Mutational analysis of a nanobody against nematode cysteine-rich protein 1

The target was cysteine-rich protein 1 from Nematoda: MPNCPKCNKPVYFAERKVSMGKDWHASCLRCFNEPCGKVLTPGGHSEHNGLPYCNLCYRALFGPKGYGHGGTESHTFHGGKTG

The starting binder was a nanobody (VHH): QVQLVESGGGSVQAGGSLRLSCAASGNTYSIWVMGWFRQAPGKEREGVAALRTWGGSTYYADSVKGRFTVSLDNAKNTVYLQMNSLKPEDTALYYCAASDEGSFLRRLLESYYKYWGQGTQVTVSA

A model of the two together, with the target as the first chain:
Amino acid sequence: MPNCPKCNKPVYFAERKVSMGKDWHASCLRCFNEPCGKVLTPGGHSEHNGLPYCNLCYRALFGPKGYGHGGTESHTFHGGKTG
Amino acid sequence: QVQLVESGGGSVQAGGSLRLSCAASGNTYSIWVMGWFRQAPGKEREGVAALRTWGGSTYYADSVKGRFTVSLDNAKNTVYLQMNSLKPEDTALYYCAASDEGSFLRRLLESYYKYWGQGTQVTVSA
């Protein structure tokens, strides 16, 4: 049983959500942005540096005019997968 | 289905230090925010400190900033409150609380927290 990246505890098959190449408890797959923290659906969210974000927070933080840097962005299509 | 048990309370003279512990058990993977609250006699319970369990962000009430530090030992599912430079005004029953909500905006709001410990008494004498 692979461990959940958030809590480092086992995820059993019946409860697993697969995103970003990892297994998650549903309650652990949430937007990493602290003001947000909403539950995410595999296939319905973005990622940045291996951390999950809802699409709205991703755009606000790392989009063309986000706090990230310089207005340059490269982002993976949502869905918890690269490519 | 989360249980919280506080420990480390006691009596100390003003200027002293205490460290409170809160051990969490049960379905701990669902916990996203841990908080410390306190209630002095005749007063409403108030938020003291909070910590987001992933990412490590902390927040403190103005009355304790610079004196109190909240921390987490994730391997032990235990949150700590280090209380330094204690004052008689810090005398209260201290509670550990936990939330399964992911947002850190309501970190000191009592109604945000779902699970509560029984409290541990801290008494600071002049």
């Amino acid at each position: 049983m692979p461990n959940c990246p958030k809590c480092n505890k086992p995820v059993y098959f019946a409860e697993r959500k697969v995103s970003m190449g990892k297994d998650w408890h549903a309650s652990c797959l949430r937007c990493f942005n602290e003001p947000c923290g909403k539950v995410l659906t595999p296939g319905g969210h973005s990622e940045h540096n291996g951390l999950p974000y809802c699409n709205l927070c991703y755009r606000a933080l790392f989009g063309p005019k986000g706090y990230g840097h310089g207005g340059t962005e490269s982002h993976t299509f949502h869905g918890g997968k690269t490519g | 289905q989360v249980q919280l048990v506080e420990s480390g309370g006691g009596s100390v003279q003003a200027g002293g230090s205490l460290r409170l512990s809160c051990a969490a058990s049960g379905n701990t993977y669902s916990i996203w925010v841990m908080g410390w609250f306190r209630q002095a006699p005749g007063k409403e319970r108030e938020g003291v400190a909070a910590l987001r369990t992933w990412g490590g962000s902390t927040y403190y009430a103005d009355s304790v900033k610079g004196r109190f530090t909240v921390s987490l030992d994730n391997a032990k599912n235990t949150v700590y409150l280090q209380m330094n430079s204690l004052k008689p005004e810090d005398t209260a029953l201290y509670y550990c609380a936990a939330s399964d909500e992911g947002s850190f905006l309501r970190r000191l709001l009592e109604s945000y927290y779902k699970y509560w410990g029984q409290g541990t008494q801290v008494t600071v004498s002049a």

The site consisted mostly of two target loops, P5 to K9 and R30 to G37, together with H25, helical S27 and C28, and strand residues W24 and L51. The binder's CDR1 lay around target K6, CDR2 spanned W24, F32 and E34, and CDR3 met R30, E34 and P35. Numbering is sequential along each chain and follows no antibody scheme. All structures and mutation effects were computed, not measured. Each mutant was made from the parent sequence, meaning the best design up to that point.

The mutation W54->L replaced a CDR2 tryptophan that rested against target K6, W24, F32, L51 and P52. Computed against the parent sequence, it was strongly negative for binding. No reliable binding pose emerged. Leucine probably covered too little of this largely hydrophobic patch.

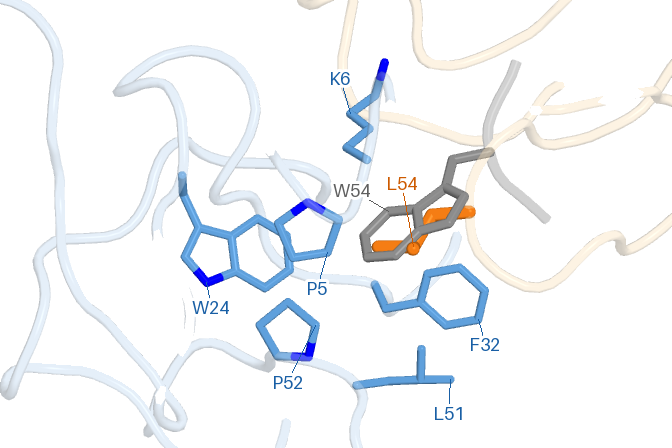
W54->L is shown with target K6, W24, F32 and L51, with the old side chain gray, the new one orange and target residues blue. Only one of the repeated predictions is pictured each time, with dashes for its possible hydrogen bonds; only those that persist from model to model count as bonds in the text.

S57->Q lengthened a CDR2 side chain that hydrogen-bonded to target E34. For this mutant, the predicted binding verdict was unfavorable. The binder could not be placed with confidence. Glutamine can also donate a hydrogen bond, but its reach may have been too long.

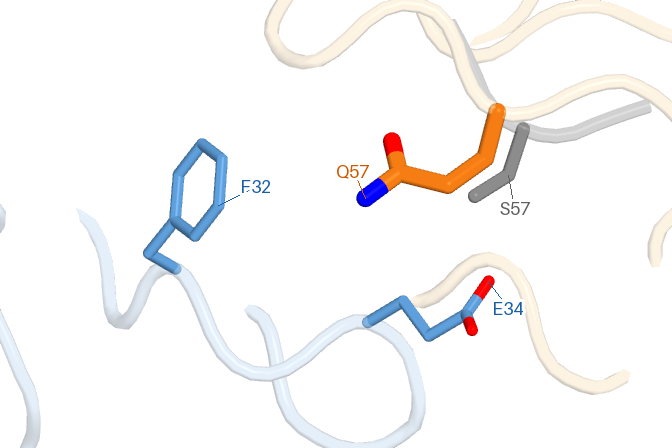
S57->Q is shown with target F32 and E34.

Y29->L removed a CDR1 ring that lay against target C7, H25 and C28, at a position with a backbone hydrogen bond to K6. The call was that predicted binding went down. Leucine still touched C7 and H25 but not C28, and the backbone bond went to target S27 instead of K6. A nonpolar side chain may have seated the loop less well.

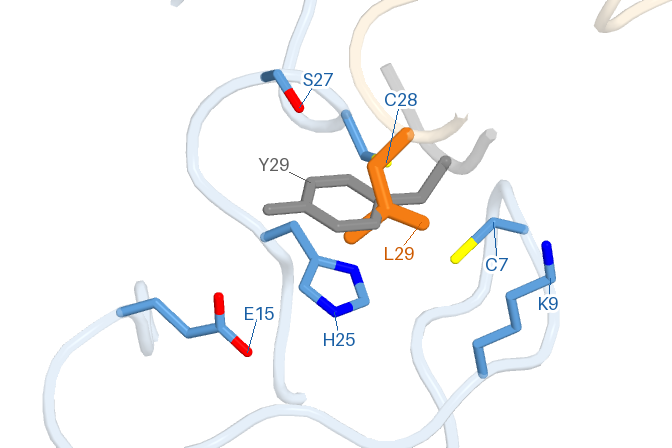
Y29->L is shown with target C7, H25, S27 and C28.

F104->E put an acid in place of a CDR3 phenylalanine that leaned on target E34 and shared a main-chain hydrogen bond with it. Relative to the parent sequence, the computed effect on binding was strongly negative. The pose became uncertain, plausibly because the ring was lost and a negative charge now faced E34.

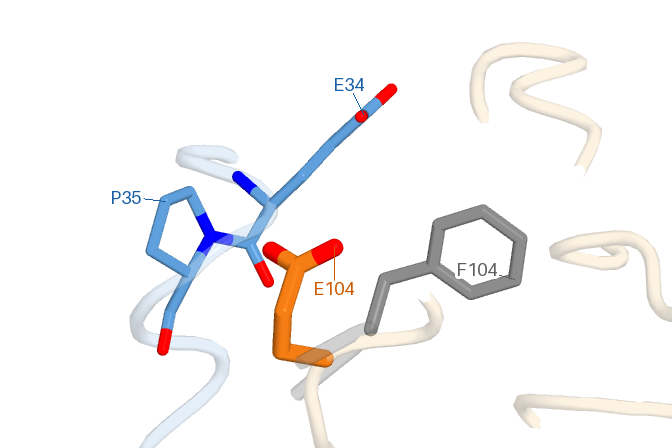
F104->E is overlaid on the parent pose beside target E34 and P35.

One mutant combined Y29->F, T53->L and D100->Y. Binder Y29 contacted target K6, C7, H25 and C28, T53 grazed K6, and D100 made a backbone hydrogen bond to R30. Taken together, the mutations were predicted to be highly unfavorable for binding. No dependable complex was obtained, and the size of the loss could not be assigned to any one change.

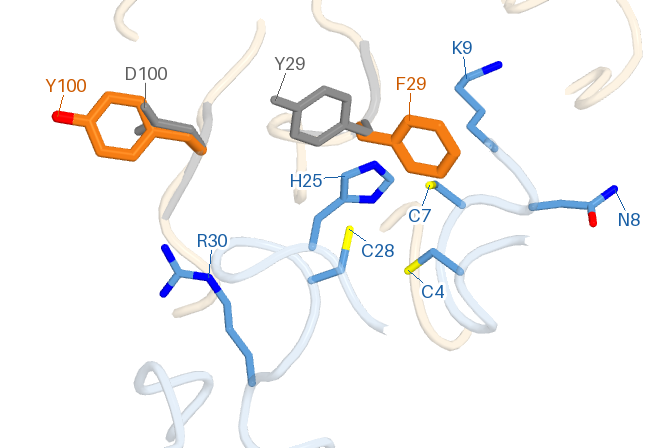
Y29->F and D100->Y are overlaid on the parent pose near target C7, H25, C28 and R30.

S57->D, D100->R and G102->R were introduced together. Binder S57 and D100 bonded to target E34 and R30, respectively, while G102 only brushed R30, E34, C36 and G37. Here, predicted binding was sharply down. The binder had no well-defined placement. An acid near E34 and arginines near R30 could each have caused repulsion.

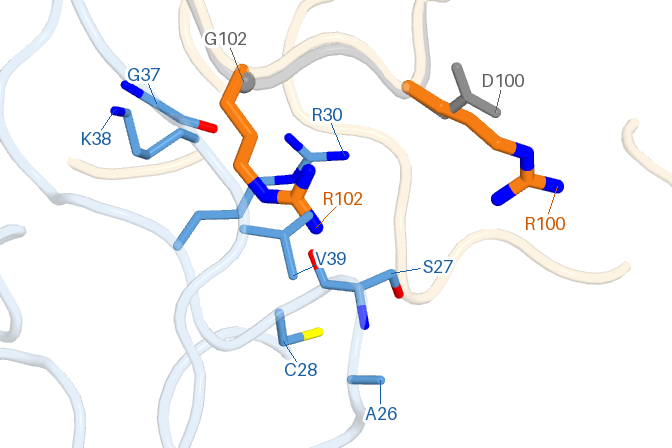
D100->R and G102->R are overlaid on the parent pose near target S27, R30, G37 and K38.

G102->R was then made alone, at the glycine skimming target R30 and its loop. Computed against the parent sequence, it was strongly negative for binding. No reliable pose was found, so this mutation was enough to disrupt the modelled interface. Crowding, or added positive charge near target R30 and K38, may have been responsible.

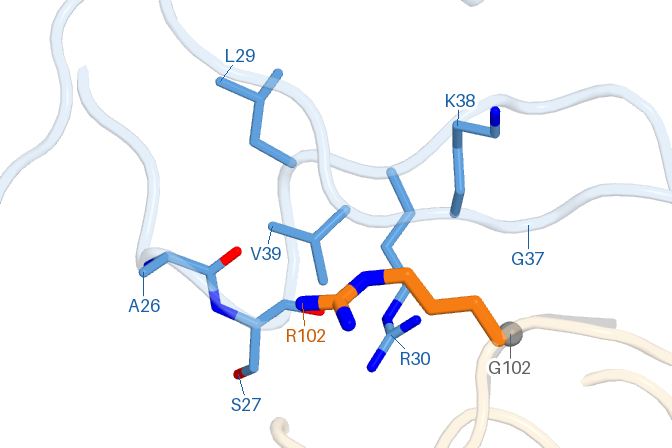
G102->R is overlaid on the parent pose near target R30, G37, K38 and V39.

G102->Y placed an uncharged ring at the same lightly contacting position. The predicted binding verdict was highly unfavorable, and the pose was again unresolved. Charge therefore seemed an incomplete explanation for the arginine result. More likely, CDR3 had little room here or needed the backbone flexibility of glycine.

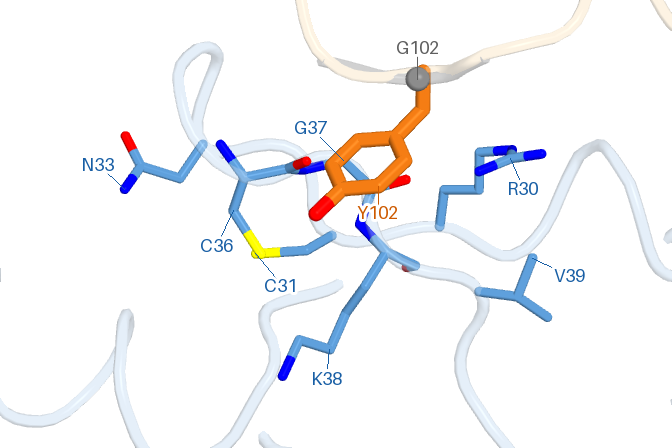
G102->Y is overlaid on the parent pose near target R30, N33, C36 and G37.

F104->S exchanged the ring lying on target E34 for a small polar group. The call was a steep fall in predicted binding. The complex could not be modelled confidently even though no charge had been added, which suggested that the ring itself mattered.

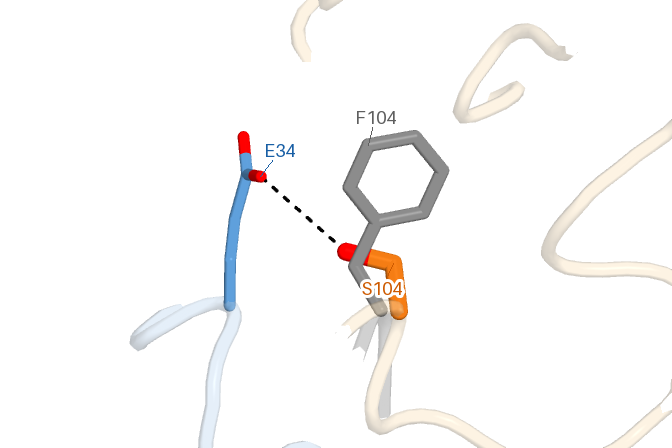
F104->S is shown with target E34.

Y29->F alone removed just the hydroxyl from the ring against target C7, H25 and C28. Compared with the parent sequence, it was computed to be negative for binding. Phenylalanine kept the backbone bond to K6 and the contacts with C7 and H25, but lost C28. As with leucine, a wholly nonpolar side chain seemed a poorer match.

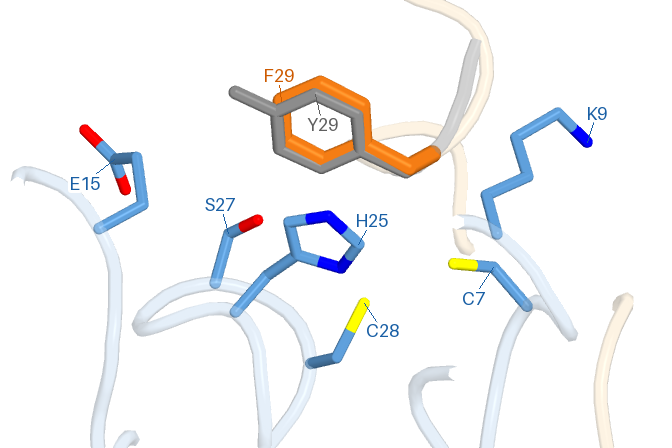
Y29->F is shown with target C7, K9, H25 and C28.

Another mutant carried Y29->H, W32->Y and S103->I. Binder Y29 sat by target C7 and H25, W32 lay against K6, C28 and R30 and bonded to the S27 backbone, and S103 bonded to the P35 backbone. For this set, the predicted verdict was highly unfavorable. No trustworthy pose remained. Loss of the W32 and S103 hydrogen bonds was a possible cause, but none of these mutations was tested alone.

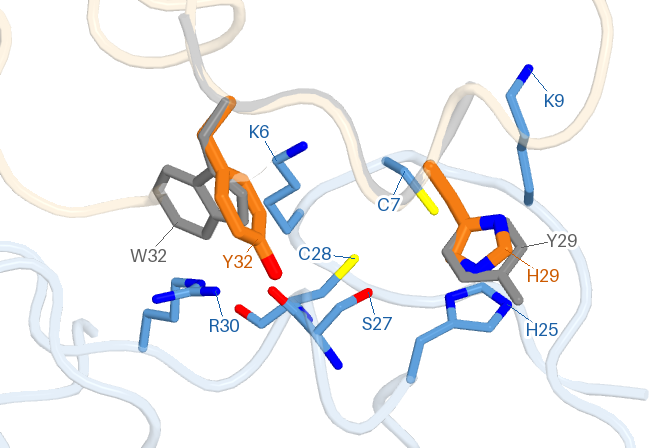
Y29->H and W32->Y are overlaid on the parent pose near target K6, H25, S27 and R30.

Y29->S replaced the ring on target C7, H25 and C28 with a short hydroxyl-bearing side chain. Predicted binding went up, and this mutant replaced the starting design as the parent sequence. Serine kept the backbone bond to K6 and still touched C7 and H25. It lost C28, as leucine and phenylalanine had, so that contact did not explain the differences. A small polar residue may simply have suited a surface bordered by target K9 and E15.

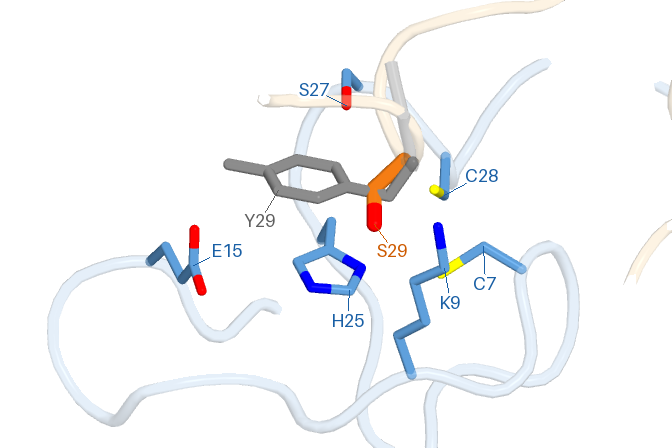
Y29->S is shown with target C7, K9, E15 and H25.

S57->Y put a bulky ring where serine hydrogen-bonded to target E34. Computed against the new parent sequence, it was strongly negative for binding. Tyrosine rested on E34 without the hydrogen bond, and binder S29 lost contact with target H25. The added bulk may have shifted the whole binder.

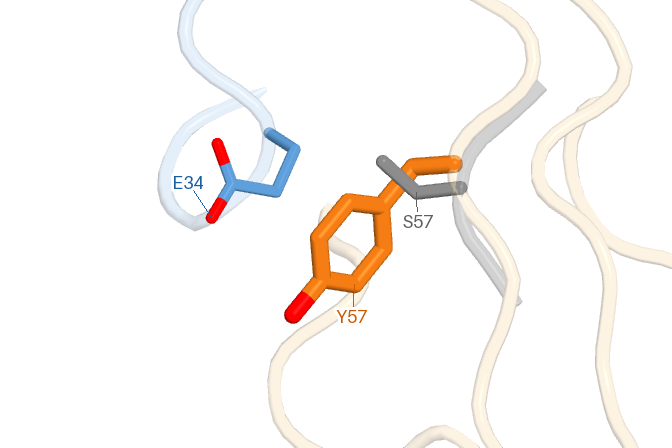
S57->Y is shown with target E34.

F104->W enlarged the ring that leaned on target E34. The predicted binding verdict was unfavorable. Tryptophan retained both the packing and the main-chain hydrogen bond, so the contacts did not explain the decline. The loss was milder than those seen with glutamate or serine, consistent with a preference for an aromatic ring.

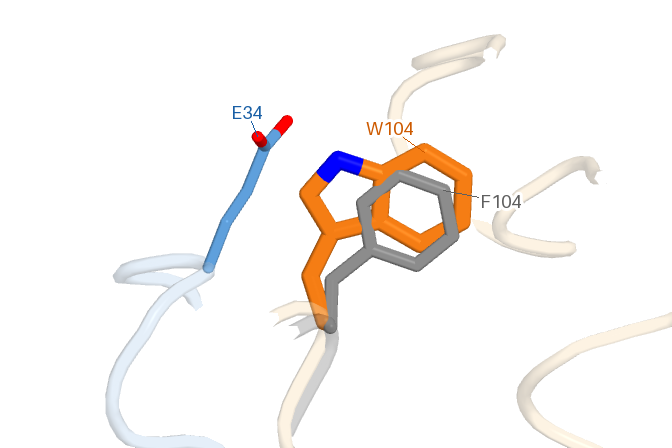
F104->W is shown with target E34.

S30->A, M34->Y and W54->F were made together. Binder S30 grazed target S27, M34 had no stable target contact, and W54 covered the patch around W24 and F32. The call was that predicted binding rose, and all three mutations entered the parent sequence. F54 kept target K6, W24, F32 and L51 and traded P52 for P5. Binder A30 lightly touched K6 and S27, and Y34 made no lasting contact. Phenylalanine may have fitted the patch better, but its contribution was not separated from the other two.

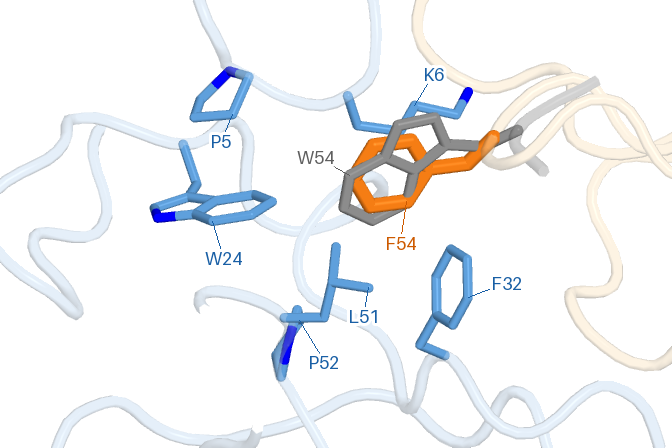
W54->F is shown with target P5, K6, W24, F32, L51 and P52.

F54->V shrank the side chain now lying against target P5, K6, W24, F32 and L51. Relative to the parent sequence, the computed effect on binding was strongly negative. Valine reached only K6 and F32. Binder W32 gained contact with target F32, while binder R52 lost its hydrogen bond to the C31 backbone. Together with the leucine result, this suggested that the patch needed a broad aromatic face as well as hydrophobicity.

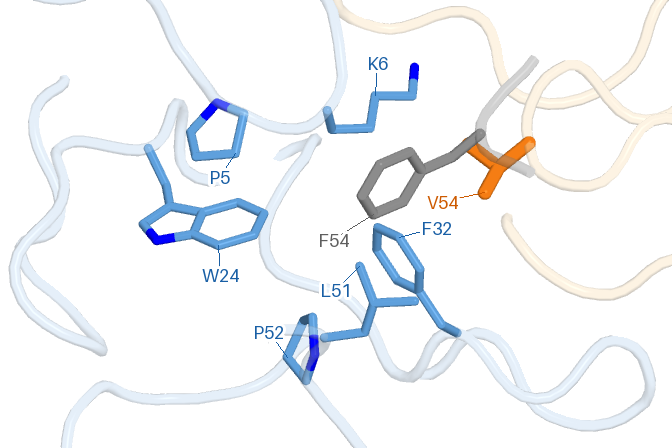
F54->V is shown with target P5, K6, W24, F32 and L51.

S57->P substituted proline for the serine bonded to target E34. For this mutation, the predicted verdict was highly unfavorable. No convincing pose was obtained. Proline cannot donate the hydrogen bond, and its rigid ring may also have distorted CDR2.

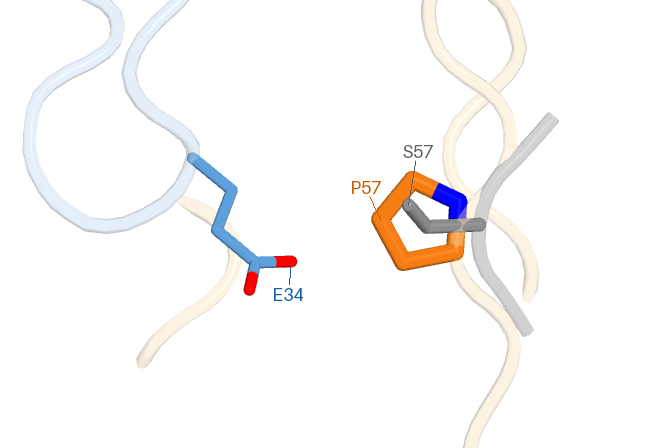
S57->P is shown with target E34.

Y112->F removed the hydroxyl from a CDR3 residue with no consistent target contact. Predicted binding went up, and the mutation was kept. F112 likewise made no stable contact, so the interface offered no direct explanation. An effect on the conformation of CDR3 was one possibility.

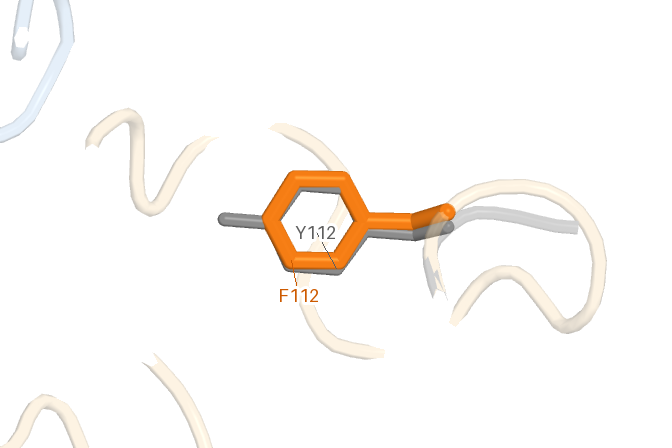
Y112->F is shown with no target residue near enough to be drawn.

The best design overall carried Y29->S, S30->A, M34->Y, W54->F and Y112->F: QVQLVESGGGSVQAGGSLRLSCAASGNTSAIWVYGWFRQAPGKEREGVAALRTFGGSTYYADSVKGRFTVSLDNAKNTVYLQMNSLKPEDTALYYCAASDEGSFLRRLLESFYKYWGQGTQVTVSA

It was predicted to bind far better than the starting design, and its interface was modelled with confidence. Alongside the CDR contacts, binder framework residues N74 and N77 hydrogen-bonded to the target C7 backbone and K9, respectively.

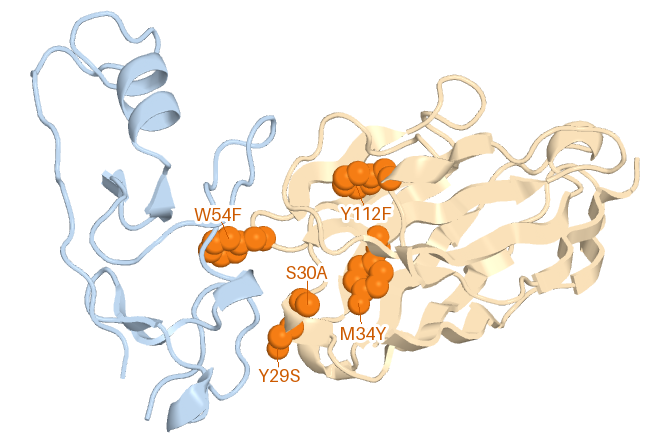
The final complex is shown with the target pale blue, the binder pale orange and side chains that differ from the start as orange spheres.

Overall, the predictions favored an aromatic residue at binder position 54 over the target W24, F32 and L51 patch, serine at 57 to hydrogen-bond with E34, and phenylalanine at 104 to lie against E34. They also favored a small polar residue at 29, beside target C7 and H25, and glycine at 102. The best design retained binder I31 and W32 at target K6, R52 at the C31 and F32 backbone, D100 at R30, and S103 and L105 at P35, although none of these was varied alone. Away from the interface, phenylalanine was preferred to tyrosine at 112. The predictions argued against leucine or valine at 54, longer side chains or proline at 57, leucine or phenylalanine at 29, bulk at 102, and removing or enlarging the ring at 104.